# Reading an antibody interface with a BrnT family toxin, swap by swap

The target is a BrnT family toxin from Hyphomicrobiales: MEFEWDEAKRAEIYAKRGVDLLEAALIFENDVLEKEDTREHYGENRIIALGMVDGEVYIVVYTKRGGIYRLITAWKGGRRDREKYEKRKP

The starting binder is an antibody Fv: VH: QITLKESGPTLVKPTQTLTLTCSFSGFTLTFGAKGVGWIRQPPGKALEWLALITSSDEKLHTTSLKTRLTISKDTSKNQVVLTMTNMDPVDTATYYCARFLHYKLLGLAFFQIWGQGTTVTVSS VL: ELVLTQPPSVSAAPGQKVTISCSGSSSKVAGLSISWYQQLPGTAPKLLIYDNSYRASGIPDRFSGSKSGTSATLGITGLQTGDEADYYCGTYDPSSKEFVFGGGTELTVL

The predicted pose of the binder on its target:
């Protein structure tokens, strides 16, 4: 699956949070928990995904465009996010 | 936790075929931007990329050794196998496997996590 | 075809700063993503920097990367004796479908 993002936003997130969208994108190579992002109307559906990469839990907000995942933002999940992920059913 | 480990013979004779196996854990090669590659390092010399295989089963080989190298994967076993024919003393090196990440739309590719390496000596 | 050239060696005292250059033989390197690897004596290489300037997980911020034109630079500040290692740059060339490593740079901390 292919990914894209705004490079300026990627750099901002990395500087601000120590999270690289490139690394966070790896969550999609395993099971993820997803829900629709209803916080604001965006003109297209945004999805919030909870997943894990190398023992680290990430939350990623993205949209889907023709088989391409456009990543909007990401952050590291906390203890409760990890527990939610670990209780998931495949 | 992602790990990779190389296995195979440590001594081969000239003209023999070397078969090395990379066993990995913490990820799969079923889909996504992942691959596994092989890199060697002769004693006291630089790293030399040999081959890689991706989750989509794309196989790439360094041009100079293309006719001697074969790479394959067994996704059910989380293994990648490198075969190198007609071994010669100059092929004596430490052989590493490593996780390769390739974000095609971004033109971004690198070896993220490496195995410990296995030393192969080619001698009579 | 693409060659990445590094100085064979560099040295500096503990606590000092050092830079290691990686120059591409072709202008195409300006559009390519450079990664940097550290190899401590007797060990496997370890990823330090990817995509020119992003640190791998667990790499301290005294390691930095940059690229200008066809030349990339690894910077190391606050040198420690434990930084004594070989350093390699690398890139994937989509035109030849080959991954290329530089020749390596031996860092000595005096």
């Amino acid at each position: 699956m292919e990914f894209e993002w705004d490079e300026a936003k990627r750099a901002e997130i990395y500087a601000k949070r120590g999270v690289d969208l490139l690394e966070a994108a790896l969550i999609f190579e395993n099971d993820v928990l997803e829900k629709e992002d209803t916080r604001e109307h965006y003109g297209e559906n945004r999805i919030i995904a909870l997943g894990m990469v190398d023992g680290e839990v990430y939350i990623v907000v993205y949209t889907k465009r023709g088989g391409i995942y456009r990543l909007i933002t990401a952050w590291k999940g906390g203890r409760r996010d990890r527990e939610k992920y670990e209780k998931r059913k495949p | 936790q992602i790990t990779l480990k190389e296995s195979g013979p440590t001594l081969v004779k000239p003209t023999q075929t070397l078969t090395l196996t990379c066993s990995f854990s913490g990820f799969t090669l079923t889909f996504g931007a992942k691959g596994v590659g092989w890199i060697r390092q002769p004693p006291g010399k630089a790293l030399e990329w040999l081959a890689l295989i991706t989750s989509s089963d794309e196989k790439l080989h360094t041009t100079s050794l293309k006719t001697r190298l074969t790479i394959s994967k067994d996704t059910s076993k989380n293994q990648v196998v490198l075969t190198m024919t007609n071994m010669d003393p100059v092929d004596t090196a430490t052989y590493y496997c490593a996780r390769f990440l390739h974000y095609k739309l971004l033109g971004l590719a690198f070896f993220q996590i490496w195995g410990q390496g296995t030393t192969v000596t080619v001698s009579s | 075809e693409l060659v990445l050239t590094q100085p064979p060696s560099v040295s500096a005292a503990p606590g000092q700063k050092v830079t290691i250059s990686c120059s591409g033989s072709s202008s195409k390197v300006a559009g390519l993503s450079i990664s940097w690897y550290q190899q401590l004596p007797g060990t496997a290489p370890k990823l330090l920097i990817y995509d020119n300037s992003y640190r791998a997980s667990g790499i301290p911020d005294r390691f930095s990367g940059s690229k200008s034109g066809t030349s990339a630079t690894l910077g190391i500040t606050g040198l420690q004796t434990g930084d004594e290692a070989d350093y390699y740059c690398g890139t994937y060339d989509p035109s030849s479908k080959e991954f290329v490593f530089g020749g390596g740079t031996e860092l000595t901390v005096l």

The site mixes grease and charge. Target F3 and W5, near the N-terminus, and L22 and L26, on a helix, offer hydrophobic surface to the antibody's CDR-H3 loop. CDR-H1 meets the acidic target E29, while the light chain meets target R10, Y14 and D20.

Every structure and binding effect here is a computer prediction, with nothing measured. Binder residues are labelled heavy or light, and numbering is sequential along each chain. Each design is made from the running best, initially the starting Fv.

## The light-chain edge and its neighbor in CDR-H3

The predicted binding verdict on light Y54L, in CDR-L2: worsened. The tyrosine lies against target R10, Y14 and D20, a polar and aromatic patch that may suit a purely aliphatic leucine poorly. The variant cannot be placed reliably on the target, so its contacts are unknown.

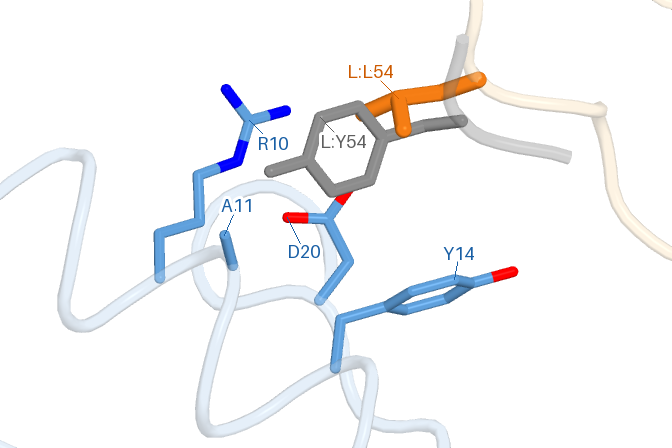
Light Y54L, with the old side chain in gray, the new one in orange, and target R10, A11, Y14 and D20 in blue. Only one of the repeated predictions is pictured each time, with dashes for its possible hydrogen bonds; the text goes by what most predictions agree on, which may be fewer bonds.

With heavy F110R in CDR-H3 and light D51T in CDR-L2, modelled binding appears diminished. Heavy F110 rests on target L22, and light D51 forms a salt bridge with target R10. Putting a charge against leucine or losing the bridge could each be costly, but the new complex is too uncertain to check.

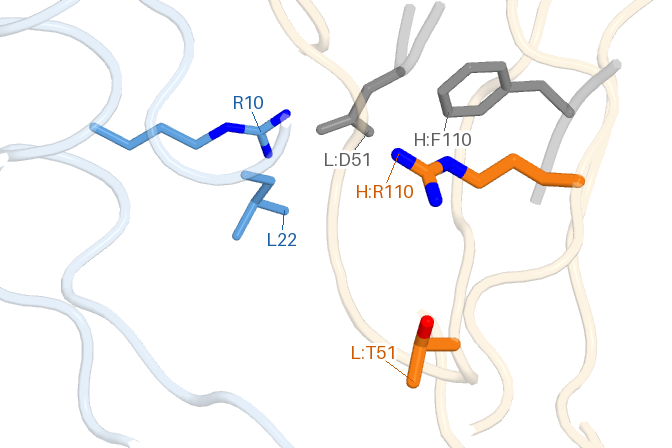
Heavy F110R and light D51T beside target R10 and L22.

The design pairing heavy F110W with light Y54E has lower predicted affinity than the running best. Tryptophan adds bulk where phenylalanine meets target L22, and glutamate brings an acid to a position that touches target D20. No dependable structure emerges, so crowding and repulsion remain guesses.

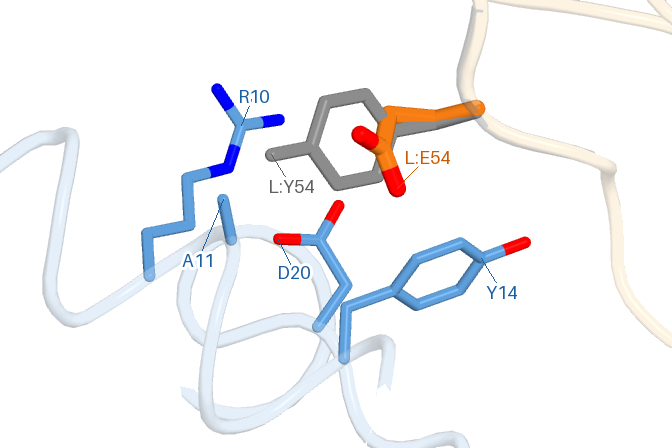
Light Y54E laid onto the earlier design's pose, with target R10, A11, Y14 and D20.

For light D51E alone, the computed verdict is worse binding. The aspartate pairs with target R10 while sitting near the like-charged target E7. Glutamate keeps the charge but reaches farther, which might upset that balance, though where it ends up is unresolved.

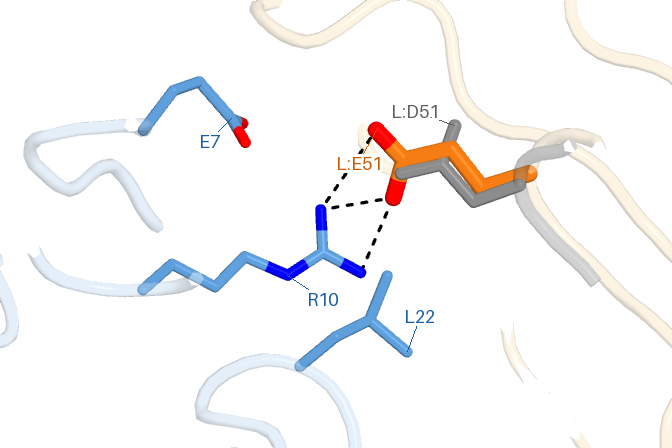
Light D51E with target E7, R10 and L22.

In the presence of light Y50W and light Y54R, predicted binding appears weaker. Light Y50, a framework residue, hydrogen-bonds to target D20 and leans on both D20 and L22. Tryptophan lacks its hydroxyl, and arginine replaces the ring that meets target R10 with a like charge. Either could hurt, and the modelled arrangement is unreliable. The starting Fv remains the running best.

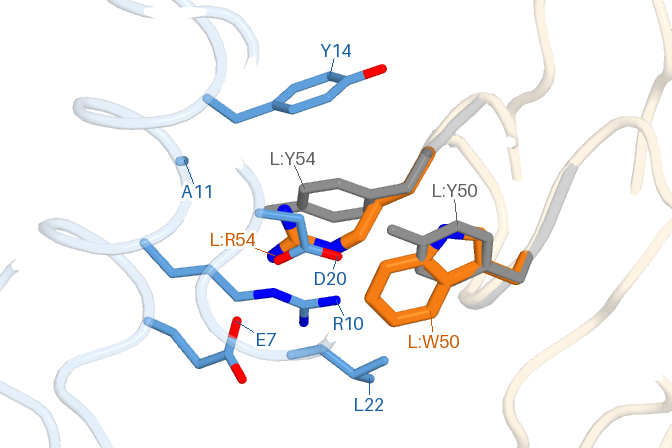
Light Y50W and Y54R laid onto the earlier design's pose, near target R10, Y14, D20 and L22.

## CDR-H3 beside target W5

The predicted verdict on heavy L106Q, in CDR-H3: binding improves. Leucine contacts only target W5. Glutamine keeps that contact, adds a hydrogen bond to it and reaches target E4, suggesting that a longer, slimmer side chain suits this partly polar spot. Elsewhere, heavy F31 picks up target M1 and heavy Y103 picks up target W5. This swap is carried forward.

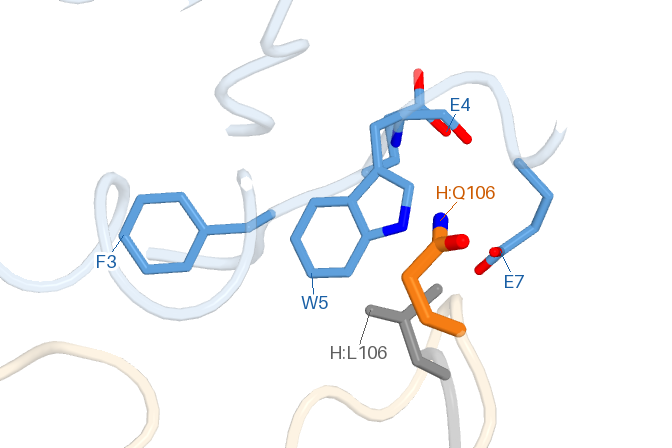
Heavy L106Q alongside target F3, E4, W5 and E7.

## Around target L22, L26 and E29

With heavy K34E in CDR-H1 and heavy L101E in CDR-H3, computed binding appears greatly diminished. The lysine forms a salt bridge with target E29, and the leucine sits on target L26. There is no trustworthy new structure, but one swap plausibly turns attraction into repulsion while the other puts a charge on a greasy surface.

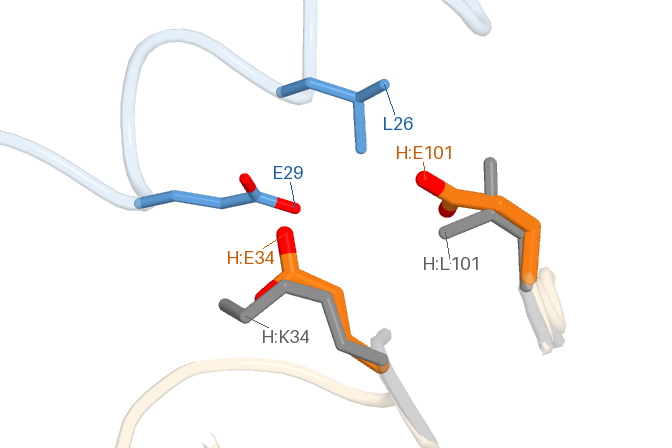
Heavy K34E and L101E laid onto the earlier design's pose, with target L26 and E29.

Combining heavy L108F in CDR-H3 with light Y54I drops predicted affinity far below the running best. Heavy L108 touches target L22, where a phenyl ring may be too bulky, and isoleucine may be a poor partner for target R10, Y14 and D20. The binding mode is uncertain, and the effects cannot be separated.

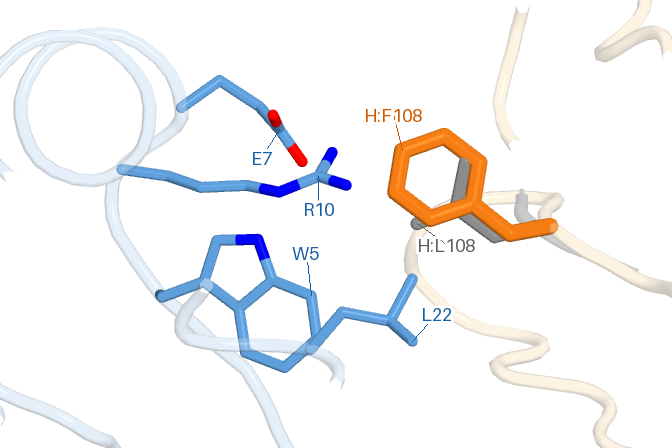
Heavy L108F among target W5, E7, R10 and L22.

For heavy L105F with heavy L108E, both in CDR-H3, the modelled verdict is much worse binding. Heavy L105 lies against target strand residues E2 and I68, and a ring may fit there badly. Glutamate, meanwhile, offers a charge to the hydrophobic target L22. Both readings rest on the old contacts, since the variant has no clear placement.

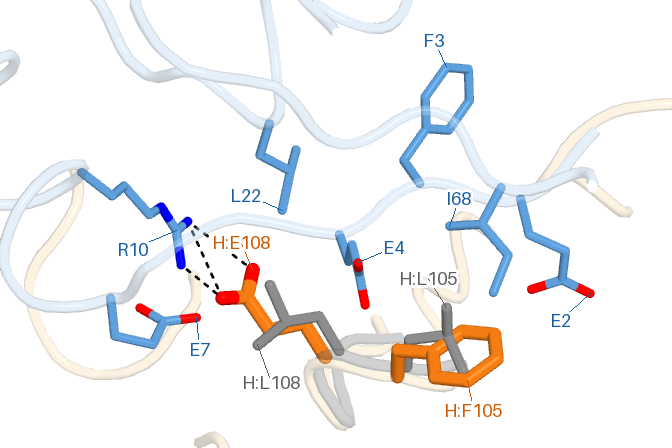
Heavy L105F and L108E near target E2, F3, E4, L22 and I68.

In the presence of heavy L108I, predicted binding appears greatly enhanced. Both isomers contact target L22, so that contact alone does not explain the gain. The changes are nearby: heavy L105 now reaches target F3, and heavy Q106 trades a hydrogen bond with target W5 for one with E7. Isoleucine branches closer to the backbone, which may settle the loop into a better shape. It joins heavy L106Q in the running best.

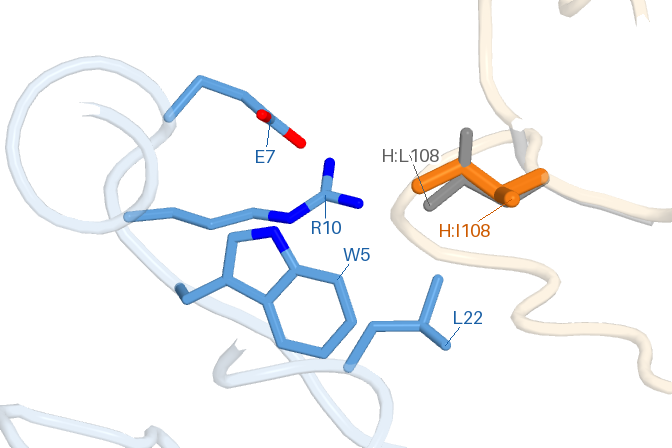
Heavy L108I among target W5, E7, R10 and L22.

## The heavy-chain loops around target F3 and L22

The design with heavy Y103H and heavy L105I, both in CDR-H3, has far lower computed affinity than the running best. Tyrosine spans target F3, W5 and L22 and hydrogen-bonds to the L22 backbone, whereas histidine keeps only F3 and W5. Leucine covers target E2, F3, E4 and I68, whereas isoleucine just grazes E2 and F3. The loosening spreads: heavy Q106 loses target E4 and its bond to E7, and light Y50 loses target L22.

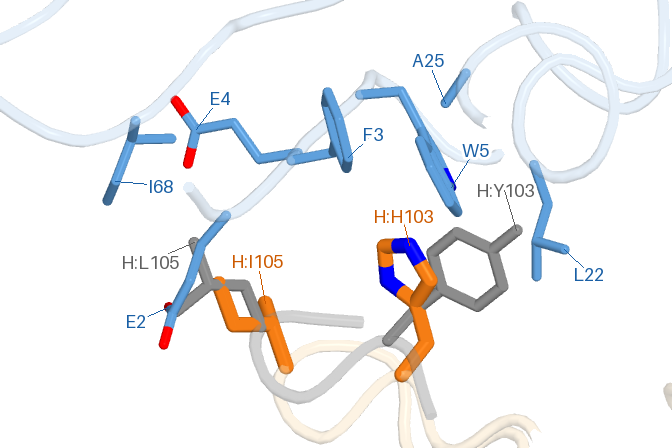
Heavy Y103H and L105I with target E2, F3, W5, L22 and I68.

The predicted verdict on heavy K34V with heavy Y103F: improved binding. Valine gives up the salt bridge and only brushes target E29. Phenylalanine loses the backbone hydrogen bond but still spans target F3, W5 and L22. Meanwhile, heavy F31 gains target F3 and L26, so better hydrophobic packing may outweigh the lost polar contacts. Neither swap can be credited alone, and both enter the running best.

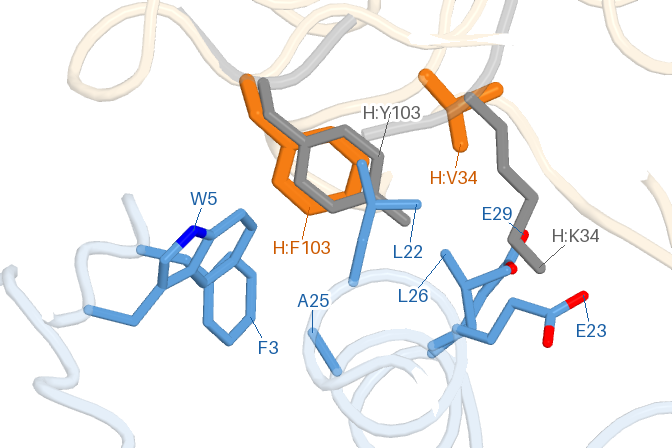
Heavy Y103F and K34V with target F3, W5, L22, L26 and E29.

With heavy I108V and light V29T, modelled binding appears essentially unaffected. Valine, which branches near the backbone like isoleucine, still meets target L22. Light position 29, in CDR-L1, has no lasting target contact in either form. Heavy F31 slips off target M1, and the running best stays as it is.

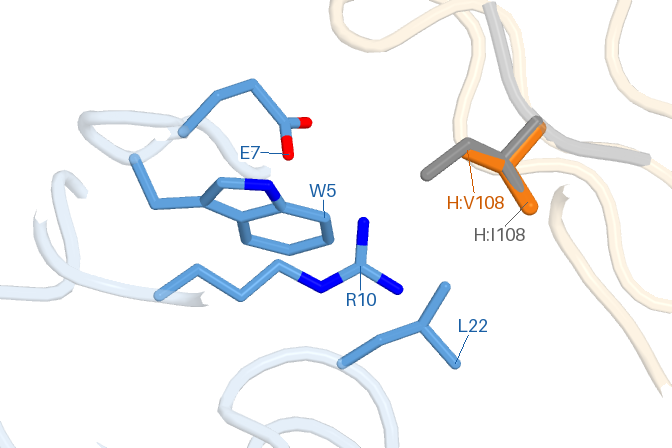
Heavy I108V among target W5, E7, R10 and L22.

Heavy F103G lowers predicted affinity relative to the running best. The ring that bridges target F3, W5 and L22 is gone, and glycine makes no consistent contact. Heavy I108 reaches target W5 and heavy Q106 bonds to the backbone of target F3, but these gains apparently fall short. Heavy L105 also loses target F3, and both it and heavy Q106 lose target E4.

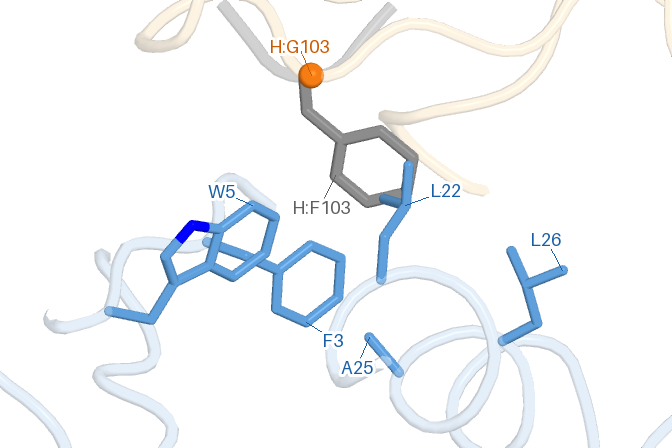
Heavy F103G facing target F3, W5, L22, A25 and L26.

For heavy F31N with heavy F110V, the computed verdict is far worse binding. From CDR-H1, heavy F31 covers target M1, F3, L26, F28 and E29, while the small, polar asparagine merely skims M1, F28 and E29. Valine no longer holds target L22 as heavy F110 does. Heavy A33 and V34 gain contacts with target F3 and E29, respectively, which seem a poor substitute for the rings.

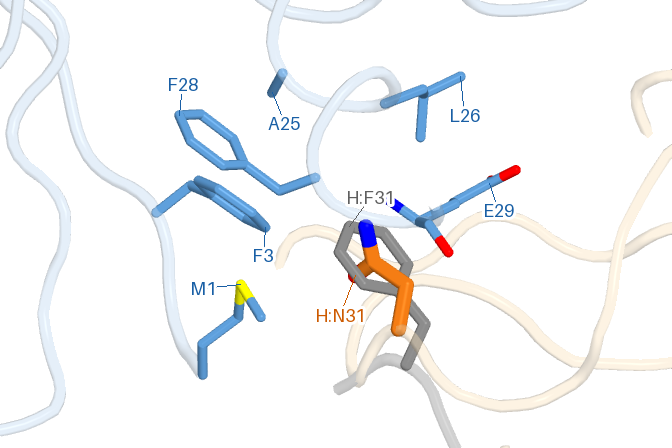
Heavy F31N facing target M1, F3, L26, F28 and E29.

## The polar rim at target Y14 and E7

In the presence of light Y54Q, predicted binding appears about the same. Glutamine makes only glancing contact with target R10, Y14 and D20, and the backbone hydrogen bond between light R55 and target Y14 disappears. The tyrosine's closer packing therefore seems dispensable, at least with a neutral, polar replacement and this heavy chain. The swap is not kept.

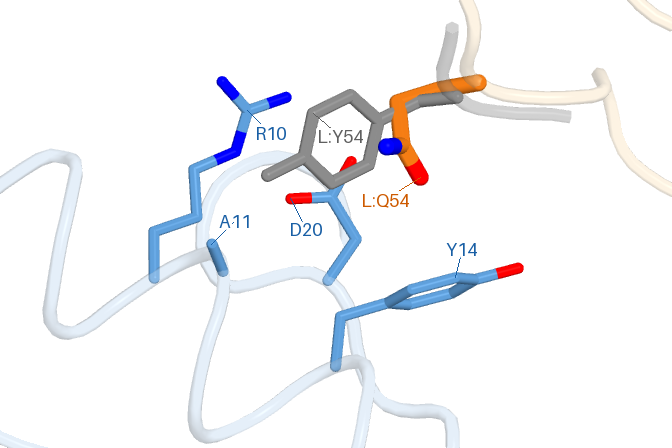
Light Y54Q beside target R10, A11, Y14 and D20.

Heavy Q106M roughly matches the running best in modelled affinity. Glutamine lies against target E4 and W5, with hydrogen bonds to E7 and the W5 backbone. Methionine touches the same residues without those bonds, hinting that reach and shape matter more here than polarity. The running best keeps glutamine.

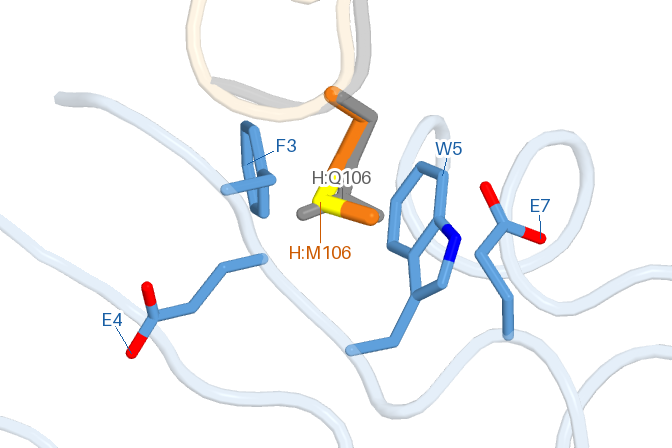
Heavy Q106M alongside target F3, E4, W5 and E7.

The predicted binding verdict on heavy Q106R with heavy I108V: steady. Arginine lies along target E4, W5 and E7, and a salt bridge to E7 takes the place of glutamine's hydrogen bonds. Valine retains target L22. The new charge pair brings no evident net gain, perhaps because both partners must shed water to form it. Neither swap is carried forward.

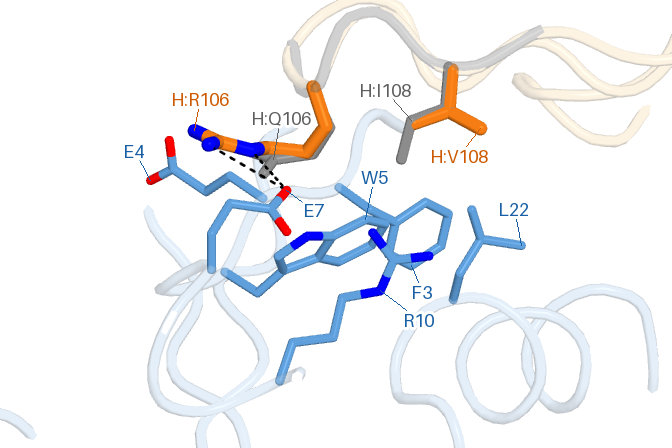
Heavy Q106R and I108V with target E4, W5, E7 and L22.

## The whole interface

The best design overall carries heavy K34V, Y103F, L106Q and L108I, and is predicted to bind far better than the start.

Its sequence is: VH: QITLKESGPTLVKPTQTLTLTCSFSGFTLTFGAVGVGWIRQPPGKALEWLALITSSDEKLHTTSLKTRLTISKDTSKNQVVLTMTNMDPVDTATYYCARFLHFKLQGIAFFQIWGQGTTVTVSS VL: ELVLTQPPSVSAAPGQKVTISCSGSSSKVAGLSISWYQQLPGTAPKLLIYDNSYRASGIPDRFSGSKSGTSATLGITGLQTGDEADYYCGTYDPSSKEFVFGGGTELTVL

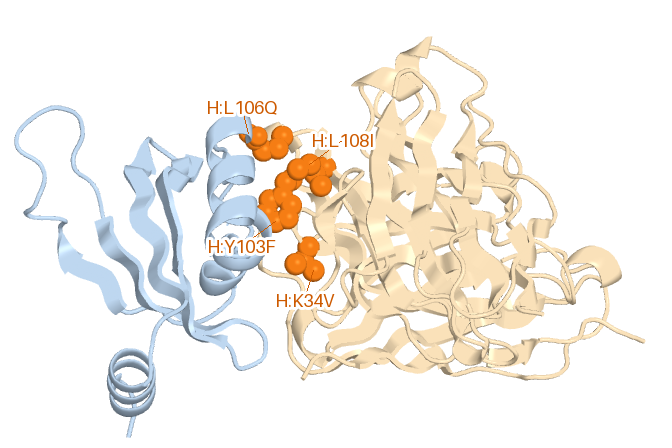
The final complex, with the target in pale blue, the binder in pale orange and the side chains that differ from the start as orange spheres.

The predictions favor a hydrophobic center supplied by the heavy chain. They favor a phenyl ring at heavy 103 across target F3, W5 and L22, and a compact, beta-branched residue at heavy 108 against target L22. Isoleucine far outranks leucine there, and valine holds level in paired swaps. Heavy F31 over target M1, F3, L26 and F28, heavy L101 on target L26, heavy L105 on the target's strands and heavy F110 on target L22 all look worth keeping, though each is only changed alongside another residue.

At the rim, the predictions favor a long, flexible side chain at heavy 106 that reaches target E4, W5 and E7, such as glutamine, methionine or apparently arginine. They prefer aspartate to glutamate at light 51, opposite target R10, and accept tyrosine or glutamine at light 54. The best design also has light Y50 hydrogen-bonded to target D20, and heavy R99 paired with target E29 in place of its initial partner, target D54.

The changes to avoid, by these predictions, are charges aimed at target L22 or L26, acids beside target D20 or E29, and smaller replacements for the central rings. Designs that put bulkier aromatics at existing contacts also fare worse, so a close hydrophobic fit appears to count for more than size.